# Mutating a minibinder against an SMI1/KNR4 family protein

A tryptophan on a loop offers the largest side chain in this binding site, which also holds tyrosines, leucines and several aspartates. The target is an SMI1/KNR4 family protein from an unclassified Gilliamella, and the binder is a two-helix design of 63 residues. Every structure and outcome here was computed, and none was measured.

Target sequence: MIDMNNFYQSEKQLTEKDLQTCEQTLGITLPDSLKALYLRCNGGLVYKDCFTLPNLVDKLKIALFMPIKYNLASDHDPDFLIEGTVQQLWQQHKLEKTLLPFALDYSDSFICINLDNGAIYRYRLWDWDDSLTHEQNFTENSDYLSASLDDFLNALTEDK

Starting binder: REEKELKFLEKSYNRIIKFLLRYFKKIKDDDEDYDDKEEHVNNKLSDMKEYYYDKFKKFEKKQ

A model of the two together, with the target as the first chain:
């Protein structure tokens, strides 16, 4: 069970209709795990924000979870919302259709959920190499983190 | 050296730091857990600034 006390400064609470509107806007089905989280907590900050990558050496720190629909923190800037971020990256052909970004780390990498299997990845758009194909960039810049959203969230720790 | 990478780095810094500052402004000073929230956001801001400072410093500079 996810510790919801870890989340703070969430945006306005979503309804199931709000999530359906998001799905219709993006033309996708949101993973059940992501919908369950966002119905309880629409983006925001977390106290335990550190994740150790599977190599047990590298770490990332979550800057924020991106909200859906409501963003009072940025005057309704759609680039801060999940749907706005996804649409911009798709328009630029810089995001594989199977990945859905929902959070940002300190390096402005996207933390994504795979729409087919629910696994969690870090997508390093800033490492984009114009000399590589789009498919090569998608593969080279995606880092596996966890098998599921729940595993990802339960692995978060405080940074010391 | 690439001007494109520096511009992306500056945009990322401005975007993320700006958002964290807005979350800081939304913390109510009469909230029972205000001190914990304020301390955590301040630590995040400090860590983020240090992270980006190190990145800018390692990048080739033009003045």

Each round mutated the parent sequence, the best binder so far, and only improvements were carried forward.

## Round 1

F8I replaced a ring lying against target W126. K44I removed a lysine that contacted target D49, A63 and the I62 backbone. Following these mutations, the binder was predicted to bind far less tightly. It could not be placed reliably, but isoleucine cannot supply the salt bridge to D49.

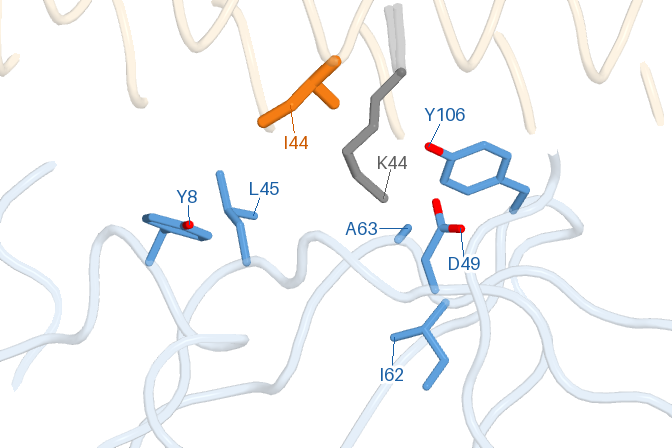
K44I near target D49 and I62, with the old side chain gray, the new one orange and target residues blue. Throughout, dashed lines are the polar contacts of just the one model drawn; the text counts only contacts that most of the models share.

## Round 2

R15K and D47E altered the salt-bridge partners of target D108 and K61, respectively. The model said they weakened the interface, and it gave no dependable pose. Both charges were conserved, so side-chain shape or reach may have mattered.

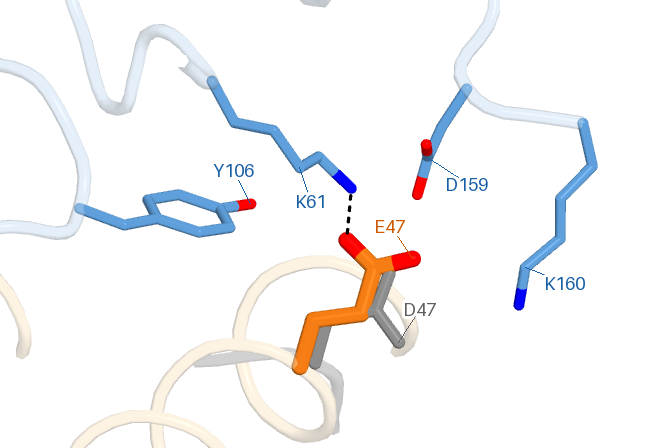
D47E near target K61 and D159.

## Round 3

K4L changed a residue without steady contacts, Y23V removed a ring touching target Q9, G44 and L45, and K44A removed the bridge to target D49. Carrying these mutations, the modeled complex appeared far less stable. Its geometry was uncertain, though shortening two interface side chains plausibly hurt.

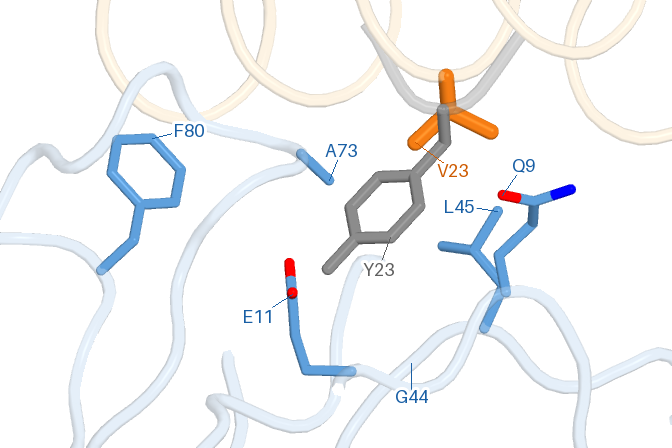
Y23V near target Q9, G44 and L45.

## Round 4

K44A returned with K37V and M48L, at positions touching target Y8 and Y106, respectively. Following these changes, predicted binding was far weaker. No trustworthy pose emerged, and the recurring loss of binder K44 was a possible cause.

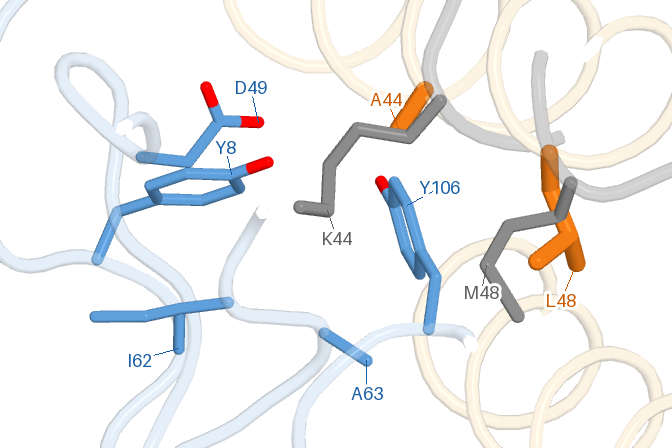
K44A and M48L near target D49 and Y106.

## Round 5

K4N changed the noncontacting lysine, and K44V the partner of target D49. According to the model, the pair greatly weakened the interface. The pose was unresolved, but since binder K4 had no steady contact, suspicion fell mainly on position 44.

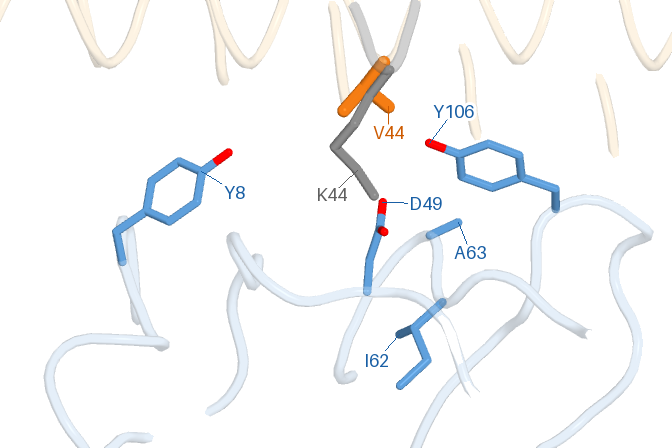
K44V near target D49, I62 and A63.

## Round 6

F8M and K44W changed the partners of target W126 and D49, while H40R replaced a histidine hydrogen-bonded to target Y8 and the Y47 backbone. With all three, the computed complex appeared less stable. No reliable structure explained this, although the charge at binder position 44 was again missing.

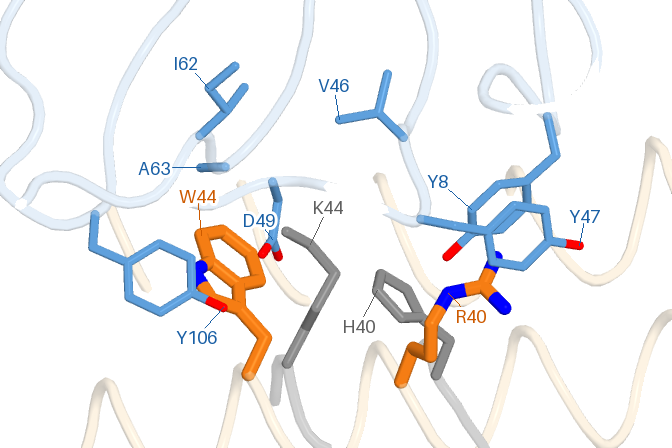
K44W and H40R, laid onto the parent's pose, near target Y8, Y47 and D49.

## Round 7

F19L changed a ring against target L64 and F80, K37E reversed a charge beside target Y8, and H40A removed the histidine bonded to target Y8 and Y47. Following these mutations, the binder was predicted to bind more tightly, and it became the parent sequence.

Binder L19 kept both hydrophobic partners, A40 still touched target Y47, and E37 added a hydrogen bond to target Q9. Binder K26 also bonded to Q9, giving up its salt bridge to target E11. The new bonds may have helped, but no mutation was tested alone.

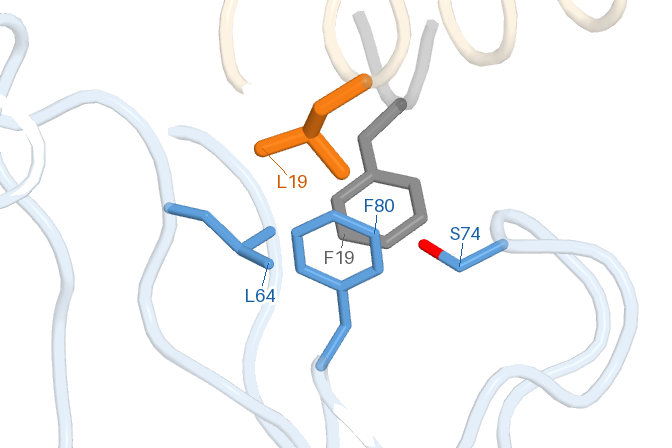
F19L near target L64 and F80.

## Round 8

K26G removed a side chain contacting target Q9 and A73, and Y51S removed a ring against target Y106 and S107. The model indicated a weaker interface. Neither small replacement held a steady contact, and new hydrogen bonds to target S107 apparently failed to compensate. Glycine may also have loosened the helix.

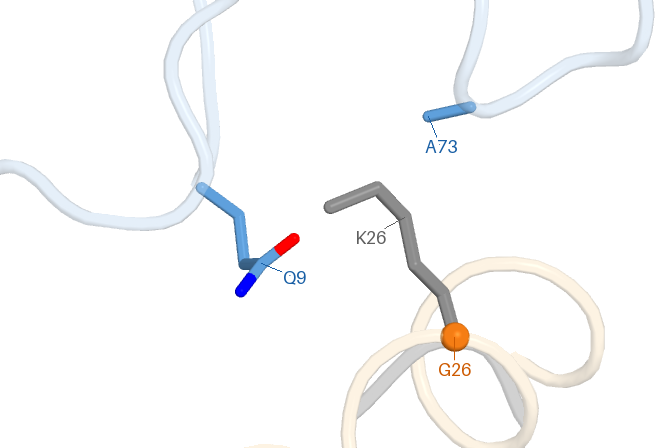
K26G near target Q9 and A73.

## Round 9

R15H replaced the arginine bridging to target D108, and Y52F changed a tyrosine bonded to the target's Y106 backbone. Carrying both, the modeled complex appeared less stable. Binder H15 offered a hydrogen bond in place of the salt bridge, while F52, lacking a hydroxyl, only grazed Y106. Either loss could have been responsible.

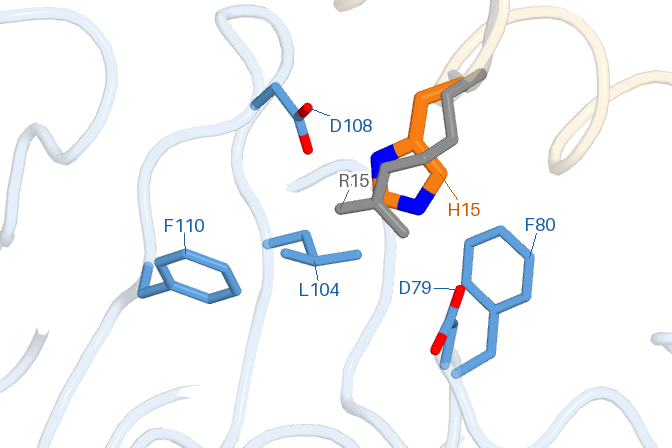
R15H near target F80 and D108.

## Round 10

R22M and E37F replaced residues hydrogen-bonded to the target's S74 backbone and Q9, respectively. Afterward, the binder was expected to bind less tightly. The replacements still touched target S74 and Y8 but lost both bonds, suggesting that nonpolar contact alone was a poor substitute.

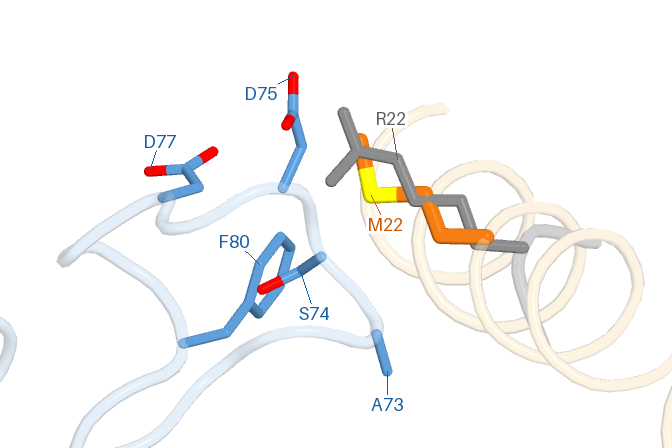
R22M near target S74, D75 and D77.

## Round 11

Y23N removed a ring nestled among target Q9, L45, L64 and A73. A40V enlarged the residue beside target Y47, and D47W removed the bridge to target K61. The model said the trio greatly weakened the interface. Without a credible pose, lost packing, crowding and lost charge all remained possible causes.

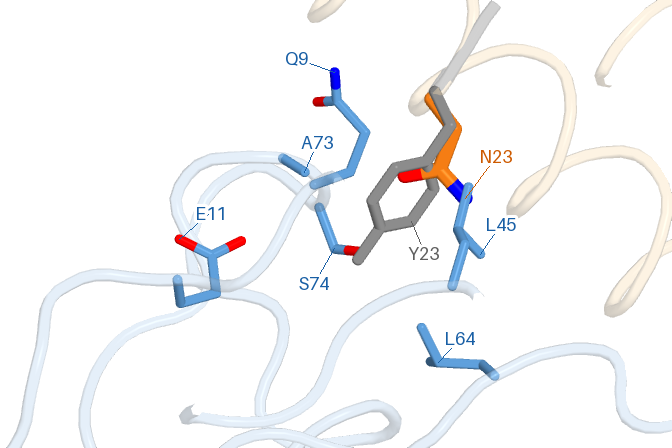
Y23N near target Q9, L45, L64 and A73.

## Round 12

L19Q replaced the leucine against target L64 and F80, and K44F the lysine bonded to target D49 and the V46 backbone. With this pair, the predicted complex appeared far less stable. Placement was uncertain, but both looked mismatched: an amide at a hydrophobic patch and a nonpolar ring among polar partners.

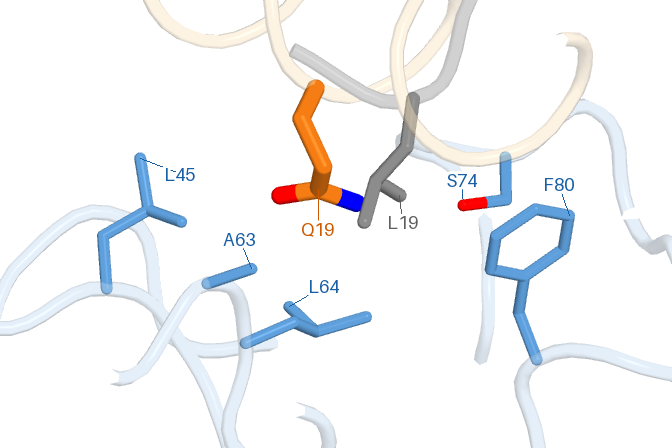
L19Q near target L64 and F80.

## Round 13

Y23L replaced the ring spanning target Q9, L45, L64 and A73, while D36F changed a residue that only brushed target Y47. Following these mutations, predicted binding was weaker. Binder F36 settled against Y47, but L23 no longer reached L64 or A73, and binder K26 lost its bond to Q9. These losses probably outweighed the gains.

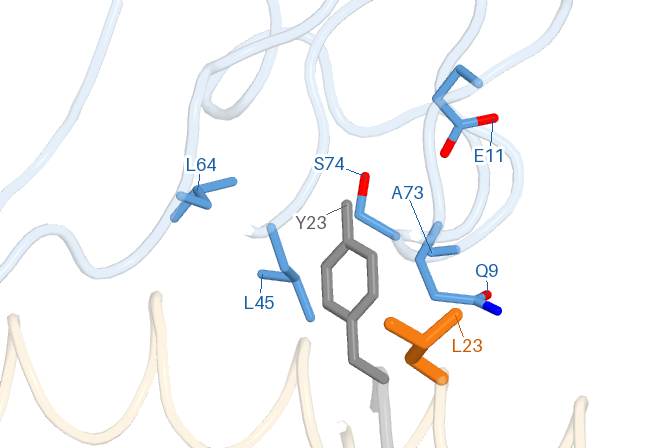
Y23L near target L45, L64 and A73.

## Round 14

S12R replaced a serine hydrogen-bonded to target D108, and M48I changed a methionine against target Y106. The model said they strengthened the interface, and both entered the parent sequence. Binder R12 bonded to the target's S107 backbone and lay against D108 and W126, while binder I48 preserved the Y106 contact. Arginine's reach offered one explanation, though isoleucine may also have contributed.

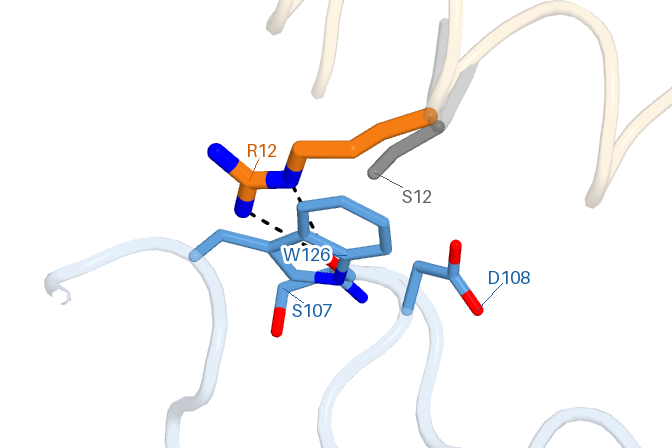
S12R near target S107, D108 and W126.

## Round 15

D36F returned beside target Y47, D47Y removed the bridge to target K61, and Y51T removed a ring against target S107. Carrying these mutations, the modeled complex appeared far less stable. Both new rings found contacts, but binder T51 held none and binder Y52 lost its hold on target Y106. Added packing apparently could not offset those losses and the missing bridge.

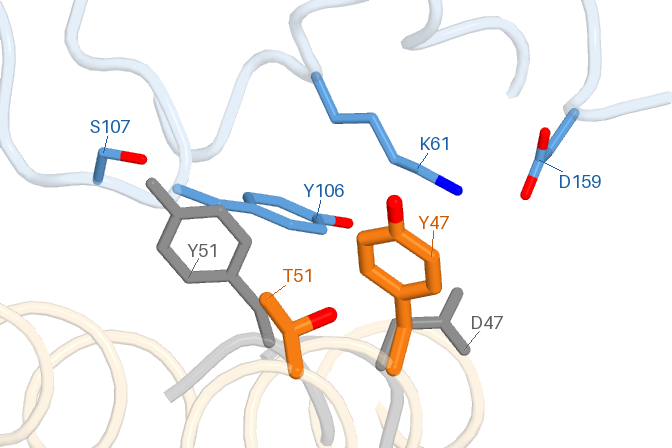
D47Y and Y51T near target K61, Y106 and S107.

## Round 16

L19T shortened the residue against target L64 and F80, and D30E lengthened a loop residue grazing target Q9. Following both, the binder was predicted to bind far less tightly. E30 had no steady partner, T19 lost target F80, and binder R15 lost its bridge to target D108. Small, polar threonine probably underfilled the hydrophobic patch.

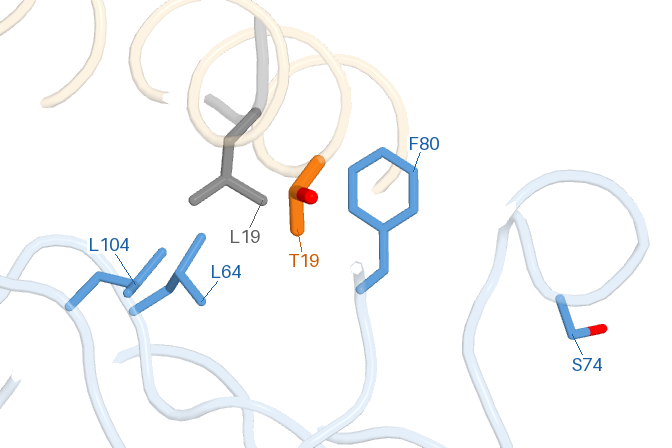
L19T near target L64 and F80.

## Round 17

R1S and F24L changed two residues with no steady target contact. The model indicated a stronger interface, and both mutations were kept. Neither new residue engaged the target, and although binder K44 gained contact with target Y106, the contacts did not clearly explain the improvement.

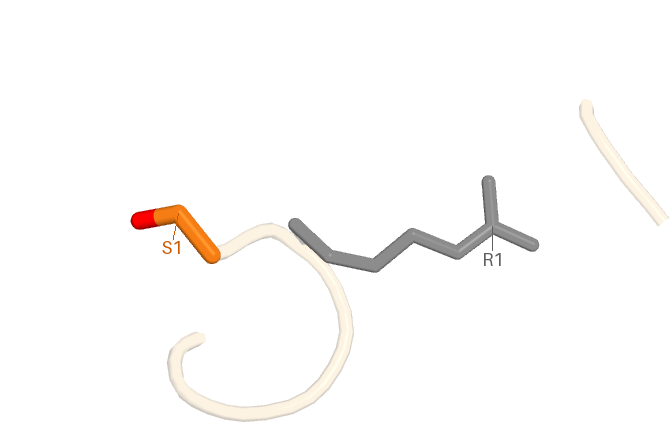
R1S, with no target residue close enough to draw.

## Round 18

Y13E changed a noncontacting tyrosine, and Y23V removed the ring among target Q9, L45, L64 and A73. Carrying the pair, the computed complex appeared far less stable. Binder E13 made no steady contact, V23 retained only target Q9, and binder R22 lost its bond to target S74. Valine was probably too short, though Y13E might also have disturbed the fold.

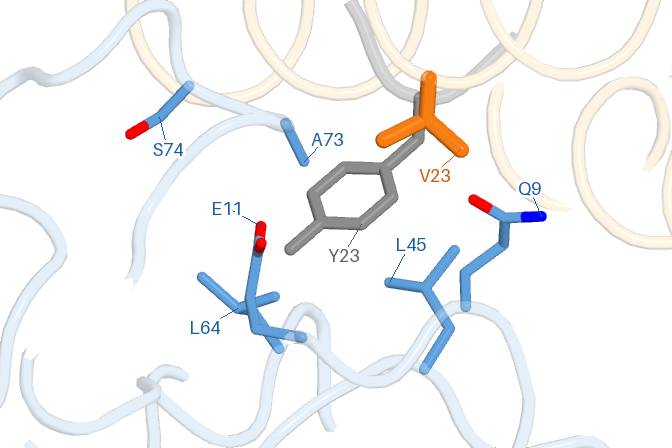
Y23V near target Q9, L45, L64 and A73.

## What the predictions favored

The best design came from round 17 and was predicted to bind far better than the start. It carried R1S, S12R, F19L, F24L, K37E, H40A and M48I.

Final binder: SEEKELKFLEKRYNRIIKLLLRYLKKIKDDDEDYDDEEEAVNNKLSDIKEYYYDKFKKFEKKQ

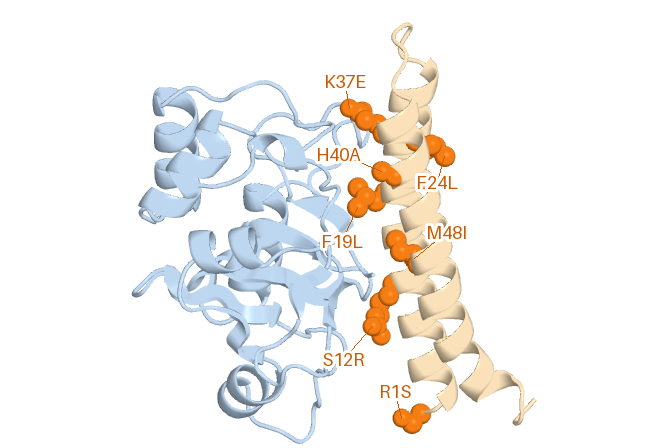
The final complex, with the target pale blue, the binder pale orange and the mutated side chains as orange spheres.

On the binder's first helix, the predictions favored leucine at 19 against target L64 and F80, and a broad tyrosine at 23 reaching target L45, L64 and A73. Long basic side chains flanked them: arginines at 12 and 15 near target D108, arginine at 22 near target S74 and D77, and lysine at 26 near target Q9.

On the second helix, they favored lysine at 44 and aspartate at 47, opposite target D49 and K61. Glutamate at 37 bonded to target Q9, alanine sufficed at 40, and isoleucine at 48 joined tyrosines at 51 and 52 to cover target Y106 and S107.

Because mutations always came in groups, these preferences remained inferences. The predictions argued against replacing binder K44, shrinking Y23 or Y51, making position 19 polar, or trading salt bridges for hydrophobic bulk.